The binder covers a patch on a PAS domain-containing protein from Sulfitobacter where helices meet strands and neighbouring loops. Isoleucines, a leucine and a proline make part of this surface nonpolar, while arginines and aspartates add charges of both signs. The binder is a 124-residue nanobody that reaches the patch with all three of its binding loops, CDR1, CDR2 and CDR3. Every structure and binding effect described here is computed, not measured.

Target sequence: MYEHPKDPQNIVKLNDFHAHHSFSAIAQVEAYWEGLRQDRLLPKRSDIDPRGIEAALEYAFILERVAPGVARMRIAGSHLSDLMGMEVRGMPITAFLSTESRRRFSDTLEELFSTPAVGTLALRNETGAAEGRMVLLPLKSDMGDVTRMLGCFVTKGDIAADPCRFNIEDIQVRPLMAQQPVFDRAPQPPVADAPKAQRPVRQQCTDGGSVPYLRLVKSDS

Starting nanobody: QVQLVESGGGLVQAGGSLRLSCAASGRTFDRYAMGWFRRAPGKEREFVATIIASGGSTFYTDSVKGRFTISRDHAKNTVSLQMNSLRPEDTAVYYCAASEDNLFATRPRYMDYWGQGTRVTVSA

Predicted structure:
Amino acid sequence: MYEHPKDPQNIVKLNDFHAHHSFSAIAQVEAYWEGLRQDRLLPKRSDIDPRGIEAALEYAFILERVAPGVARMRIAGSHLSDLMGMEVRGMPITAFLSTESRRRFSDTLEELFSTPAVGTLALRNETGAAEGRMVLLPLKSDMGDVTRMLGCFVTKGDIAADPCRFNIEDIQVRPLMAQQPVFDRAPQPPVADAPKAQRPVRQQCTDGGSVPYLRLVKSDS
Amino acid sequence: QVQLVESGGGLVQAGGSLRLSCAASGRTFDRYAMGWFRRAPGKEREFVATIIASGGSTFYTDSVKGRFTISRDHAKNTVSLQMNSLRPEDTAVYYCAASEDNLFATRPRYMDYWGQGTRVTVSA
């Protein structure tokens, strides 16, 4: 009788280990976004269907560009709130970055909107005990401009305190208009439409809520 | 900005049906995930049904699947909730809500706009 059932299937599937299982949400969100845009330059914000990234939802977020190099969180999964120890809706994404990394991040962010391009960041918290990885994937707004972004931010390792802030270890930028990066230098359209001041963000009050992550934690490799 | 007005609530016997309607004003009806949430007396507001932005998927809480149907009418700028096989535990104030983002559109705290609510009472 021969059965040492050594689970072979999963072993070979280390998922590229990209780093392994901890970062598989990044890969899922990237793959979803790529499949969604197909032949188009990039998808619309309204094309995003949470069923397509269900296992990654707690790590996902949407940015809205509000000024050159400045984008705020419109909505974010529970992992992001956990890192800050508070509700993060409305907060600039740079709140997650160390003071030393903010300018580089802001410059990169504006490049991702204007080119447009995909950004992938390797991050490390200020104590060095936690590694982070972020992907930033541009989206068209309803007006057709590139002022929204789907993001995914995953961390691994010991998060000792909140708020937790990260230094940039590496940035990779992949332009979507590969032939001519003319728009890297073009002035940005002046301004987005009026802010969403009319939205009743009160419904997004801080509830310490960890609830979103429970419904969305369906990780897979 | 969006204004939302619910209608269609009322009193109905168990097993009956009602159709709620939510009229949305403003330019961008198709830009929003739209949904219905409800609050029973003494309870927290809970998710009932959502339809994500244009052409999107629908989501239902488990207790209403197969009985309730959410739909959009683009010509009238309305979202409707057809409620069939109603039960006394469906008694609540029903709120229409909208969000600019499809992700988390089943969570009340991620909705950007809310209606004032319409009461549904299901008698035993």

Residues are numbered sequentially along each chain, not by an antibody scheme. Each mutant is made from and compared with the baseline, the best design so far, and all swaps are in the binder.

## Leucine 103 to tryptophan

Scored against the target, the leucine 103 to tryptophan mutant shows a large predicted loss in affinity. Leu103, in CDR3, nestles among the target's Ile48, Pro50, Ile53, Leu57 and Ile62. With tryptophan, the binder cannot be placed reliably. Both side chains are hydrophobic, so the likely problem is that the double ring is too bulky. Leucine stays.

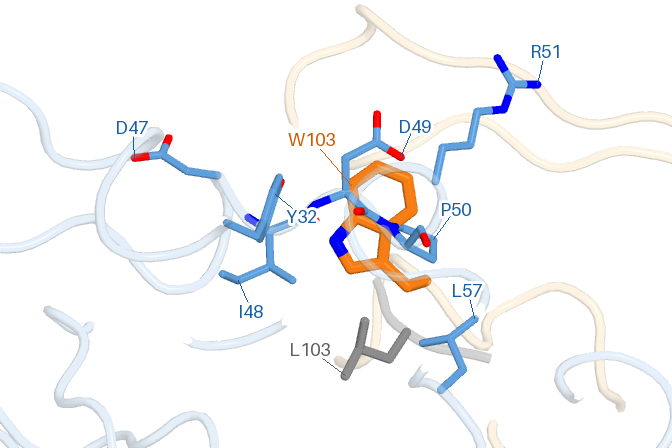
Leucine 103 to tryptophan, overlaid on the baseline pose, with the old side chain gray, the new one orange and target residues, including Ile48, Pro50 and Leu57, blue. Each close-up shows one of several predicted models, with close polar atoms joined by dashes; only those that persist from model to model count as bonds in the text.

## Arginine 109 to glutamate

Relative to the baseline, arginine 109 to glutamate is predicted to bind better. This CDR3 position hydrogen-bonds to target Arg89 through its backbone with either side chain. Elsewhere, binder Ile52 gains contact with target Pro50, and binder Asp101 forms a salt bridge to target Arg148. A negative charge plausibly suits the target's arginines better than a positive one. Glu109 joins the baseline.

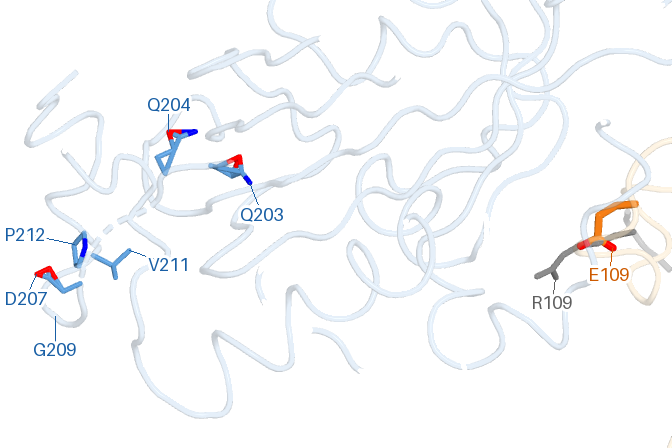
Arginine 109 to glutamate, with target Gln203, Gln204, Asp207 and Val211.

## Tyrosine 110 to serine, aspartate 112 to glycine

Once tyrosine 110 to serine and aspartate 112 to glycine are in the sequence, affinity is expected to be much lower. In CDR3, Tyr110 lies against target Ile75 and Arg89 and hydrogen-bonds to Glu87 and the Ala76 backbone; serine offers only a hydrogen bond to Arg89. Glycine abandons Asp112's salt bridges to target Arg74 and Arg89. The binder shifts, also losing its bridges to target Arg148. Either swap could be responsible, and neither is kept.

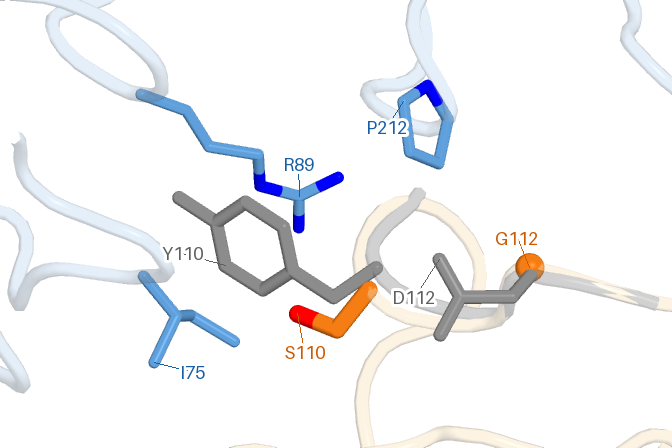
Tyrosine 110 to serine and aspartate 112 to glycine, with the old binder overlaid on the new pose beside target Ile75 and Arg89.

## Arginine 31 to serine

Arginine 31 to serine versus the baseline: the predicted advantage goes to the mutant. Arg31, in CDR1, rests on target Asp142 and forms a salt bridge with it. Serine keeps the backbone hydrogen bond to target Arg45 and adds hydrogen bonds to Arg45 and Asp142. A small neutral hydroxyl may fit better between these opposite charges. Ser31 is carried forward, although the recently gained contacts with target Pro50 and Arg148 disappear.

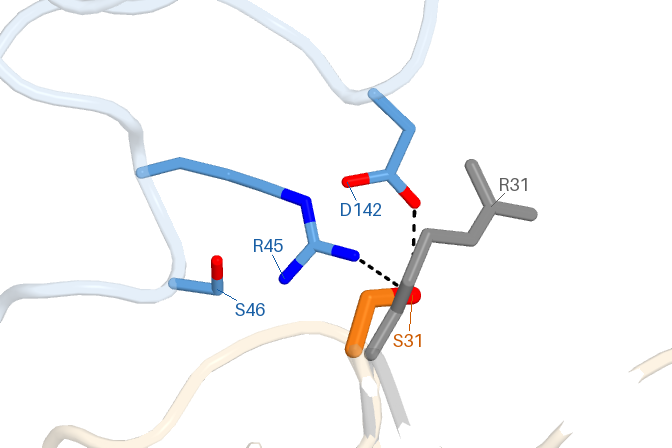
Arginine 31 to serine, with target Arg45, Ser46 and Asp142.

## Tyrosine 110 to phenylalanine

Assessed against the target, tyrosine 110 to phenylalanine gives essentially no change in computed affinity. Removing the hydroxyl costs the hydrogen bond to the target's Ala76 backbone, but the ring still leans on Ile75 and Arg89. That bond therefore seems to contribute little. The baseline retains tyrosine.

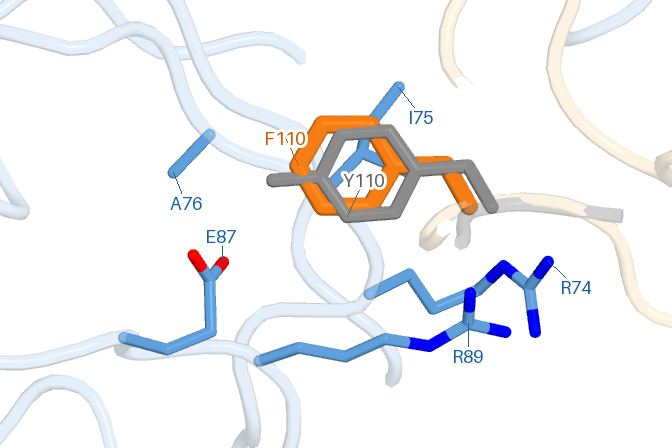
Tyrosine 110 to phenylalanine, with target Ile75, Ala76 and Arg89.

## Glutamate 100 to glutamine, aspartate 112 to tyrosine

Compared with the baseline, glutamate 100 to glutamine with aspartate 112 to tyrosine is predicted to bind far worse. Both CDR3 acids pair with target arginines: Glu100 with Arg148, and Asp112 with Arg74 and Arg89. The mutant has no dependable pose. Losing two negative charges against a positive patch is a reasonable explanation, though their shares cannot be separated. Both acids stay.

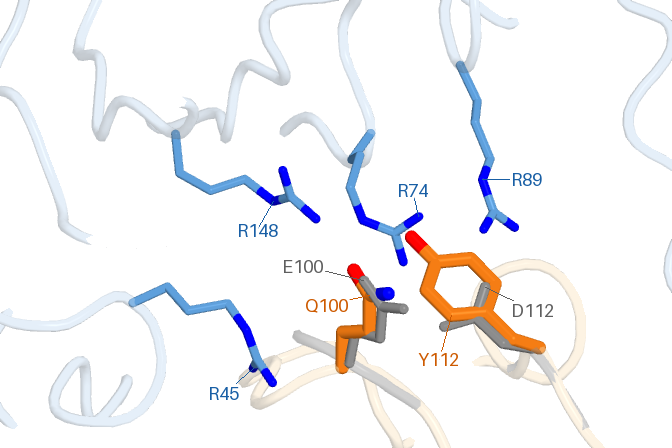
Glutamate 100 to glutamine and aspartate 112 to tyrosine, overlaid on the baseline pose with target Arg45, Arg74, Arg89 and Arg148.

## Serine 31 to aspartate, alanine 105 to aspartate

With serine 31 to aspartate and alanine 105 to aspartate in place, modelled affinity is much lower. Asp31 gains a salt bridge to target Lys44, but presses against the like-charged Asp142, which serine hydrogen-bonded. In CDR3, Asp105 meets the target's nonpolar Ile75, where alanine had no lasting contact. The binder moves, and its Leu103 loses target Ile48, Pro50 and Ile53. Either charge might cause this disturbance; both are dropped.

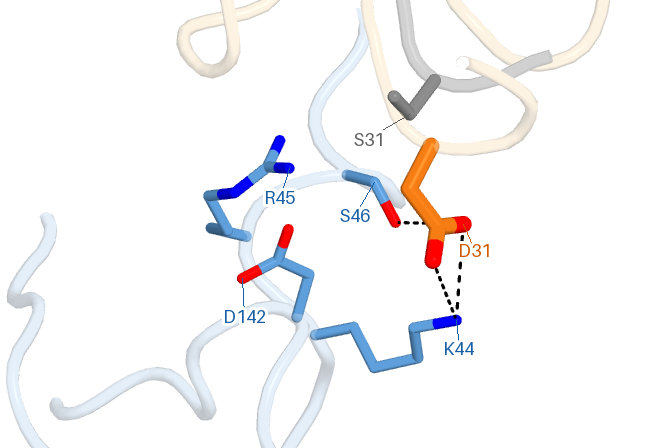
Serine 31 to aspartate, with target Lys44, Arg45, Ser46 and Asp142.

## Arginine 107 to asparagine

Arginine 107 to asparagine versus the baseline: predicted binding favors the baseline. Arg107, in CDR3, only grazes target Ala76, and asparagine makes no consistent contact. The effect may be indirect, since binder Glu109 now sits near the like-charged target Glu87, and binder Asp112 loses its bridge to target Arg89. Arginine remains.

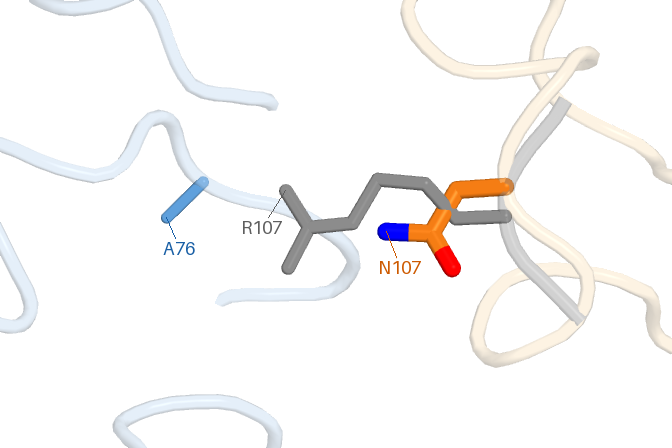
Arginine 107 to asparagine, with target Ala76.

## Serine 31 to glutamine, serine 57 to lysine

Scored against the target, serine 31 to glutamine with serine 57 to lysine brings a large computed loss in affinity. Gln31 trades serine's side-chain hydrogen bonds to target Arg45 and Asp142 for one to Ser46 and simple contact with Asp142. In CDR2, Lys57 replaces a hydrogen bond to target Asp49 with a salt bridge. Longer, more flexible side chains may fit poorly at one or both sites, despite the new charge pair. Both serines stay.

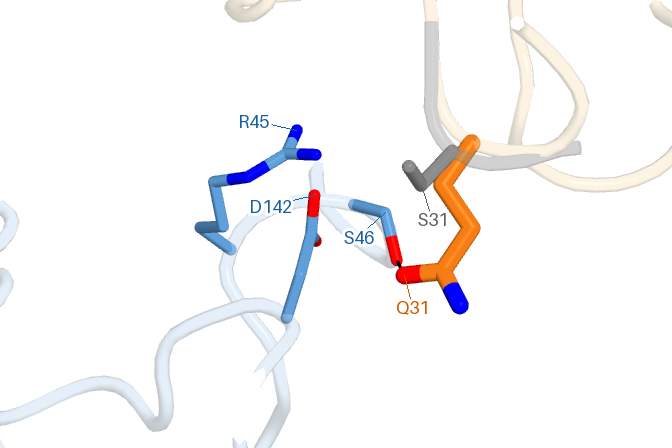
Serine 31 to glutamine, with target Arg45, Ser46 and Asp142.

## Alanine 33 to glycine, glycine 56 to arginine

Relative to the baseline, alanine 33 to glycine with glycine 56 to arginine is expected to bind far worse. Position 33, in CDR1, has no stable target contact either way, and Arg56, in CDR2, merely brushes target Asp49, which glycine did not engage. The pose changes, but these contacts do not explain the loss. Gly33 might loosen its loop, though it is not tested alone. The pair is set aside.

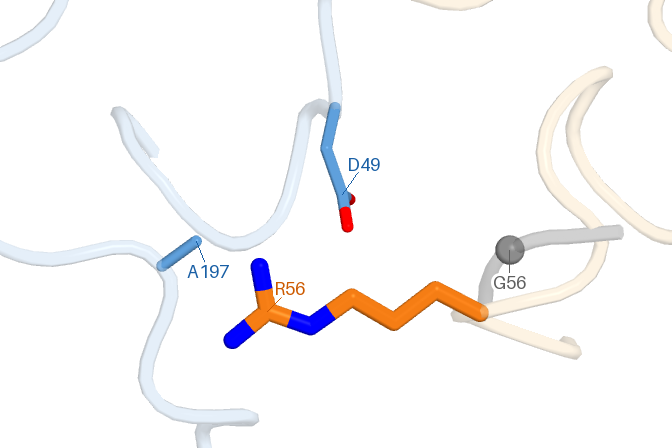
Glycine 56 to arginine, with the old binder overlaid on the new pose beside target Asp49 and Ala197.

## Aspartate 101 to glutamate

Once aspartate 101 to glutamate is in the sequence, predicted affinity is about the same. Asp101, in CDR3, bridges to target Arg74 and touches Ile75. The longer acid keeps these contacts and reaches target Ile62 and Arg148, while binder Asp112 loses its bridge to target Arg89. Gains and losses may cancel, or each may be small. Aspartate is retained.

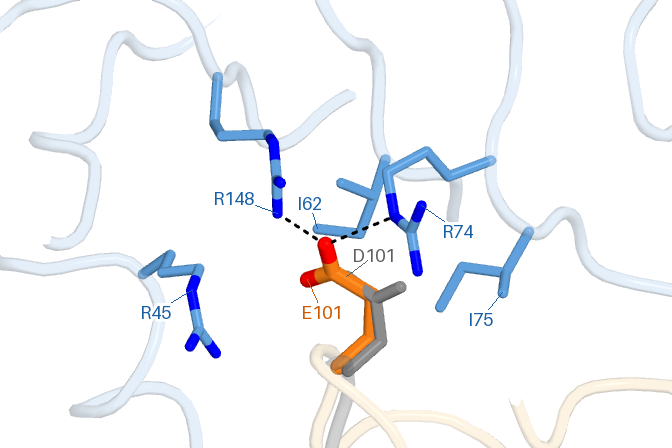
Aspartate 101 to glutamate, with target Ile62, Arg74, Ile75 and Arg148.

## Isoleucine 52 to tyrosine

Isoleucine 52 to tyrosine versus the baseline: the baseline has a large advantage in modelled binding. Ile52, in CDR2, sits against target Asp49. Tyrosine also reaches target Pro50, while binder Phe59 loses contact with target Pro50 and Arg51. The larger ring may crowd this part of the interface, with Phe59's lost contacts perhaps only a symptom. Isoleucine stays.

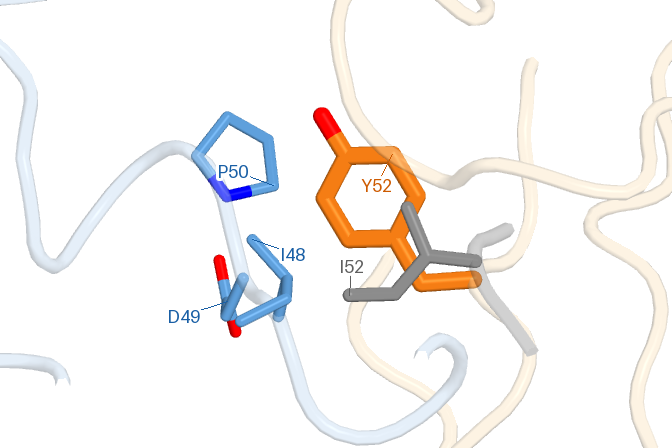
Isoleucine 52 to tyrosine, with target Ile48, Asp49 and Pro50.

## Tyrosine 110 to lysine

Evaluated against the target, tyrosine 110 to lysine shows a predicted loss in affinity. Lysine still touches target Ile75 and hydrogen-bonds to the Ala76 backbone, but a backbone hydrogen bond replaces the ring's packing against target Arg89. A positive charge near the target's Arg74 and Arg89 is probably unwelcome. The swap is not kept.

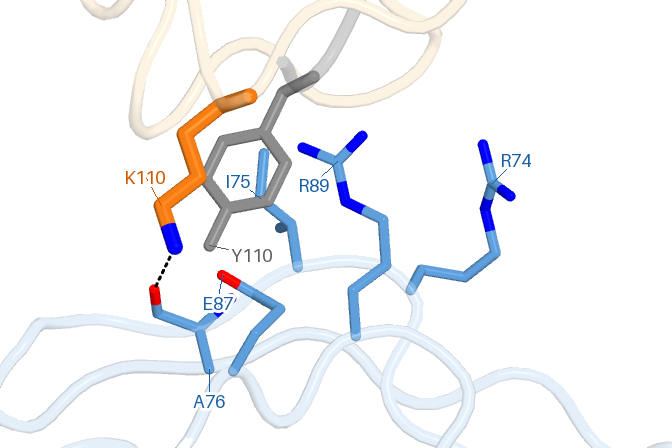
Tyrosine 110 to lysine, with target Arg74, Ile75, Ala76 and Arg89.

## Phenylalanine 59 to glutamate

Compared with the baseline, phenylalanine 59 to glutamate is predicted to bind about equally well. Phe59, in CDR2, covers target Pro50 and Arg51, whereas glutamate finds no regular partner and the binder shifts. The ring's contacts appear dispensable, or the new pose compensates for them. Phenylalanine remains.

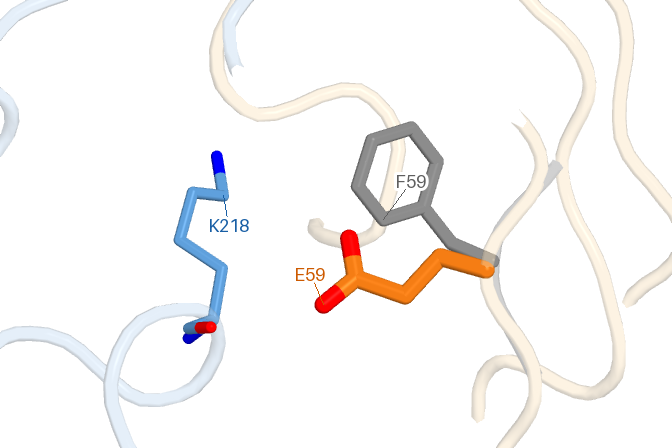
Phenylalanine 59 to glutamate, with the old binder overlaid on the new pose beside target Lys218.

## Glycine 56 to arginine, tyrosine 110 to threonine

With glycine 56 to arginine and tyrosine 110 to threonine in the sequence, affinity is expected to be higher. Arg56, like glycine, has no persistent target contact. Thr110 keeps tyrosine's contact with target Ile75 but gives up Arg89 and Ala76. The pose shifts, and binder Arg107 takes over the hydrogen bond to the target's Ala76 backbone. The smaller threonine may make room for this, but neither swap can be credited alone. Both enter the baseline.

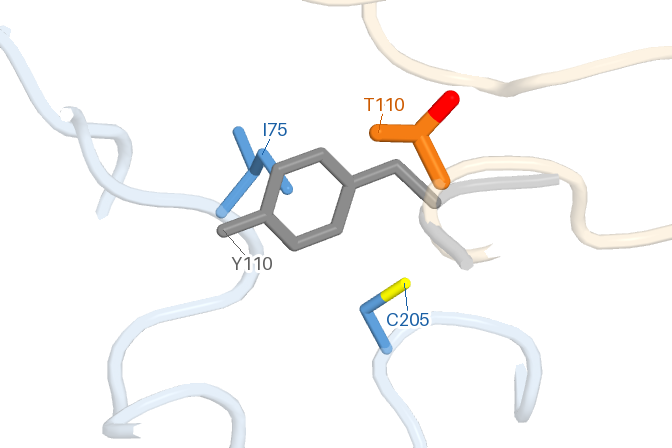
Tyrosine 110 to threonine, with the old binder overlaid on the new pose beside target Ile75 and Cys205.

## The resulting design

The best design overall combines arginine 31 to serine, glycine 56 to arginine, arginine 109 to glutamate and tyrosine 110 to threonine. It is predicted to bind far better than the start, and its interface is modelled with confidence.

Final nanobody: QVQLVESGGGLVQAGGSLRLSCAASGRTFDSYAMGWFRRAPGKEREFVATIIASGRSTFYTDSVKGRFTISRDHAKNTVSLQMNSLRPEDTAVYYCAASEDNLFATRPETMDYWGQGTRVTVSA

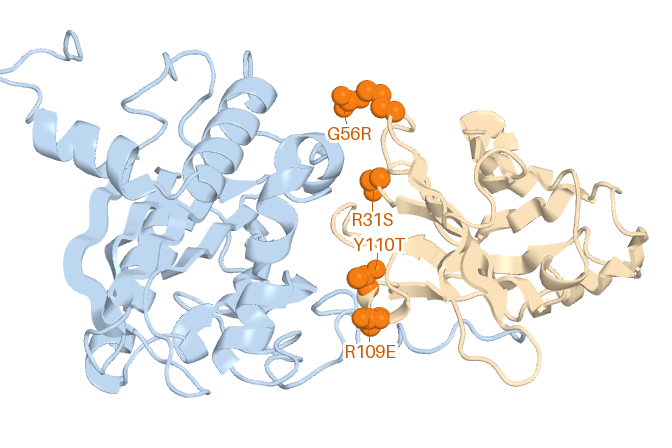
The whole final complex, with the target pale blue, the binder pale orange and side chains that differ from the start as orange spheres.

The predictions favor a CDR3 that matches both chemistries of this surface. Binder Leu103 fits the hydrophobic cluster around target Ile48, Pro50 and Ile53, and acids at binder positions 100, 101 and 112 pair with target arginines, chiefly Arg74 and Arg148. Binder Asn102 hydrogen-bonds to the target's backbone and Phe104 adds nonpolar packing, although neither is tested by a swap.

Around that core, they favor a small polar serine at binder position 31, glutamate over arginine at 109, arginine over asparagine at 107, and an uncharged residue at 110 that touches target Ile75. They argue against bulky rings at 52 and 103 and lysine at 110. On the weaker evidence of paired swaps, they also discourage removing the CDR3 acids, enlarging the serines at 31 and 57, and placing glycine at 33 or aspartate at 105.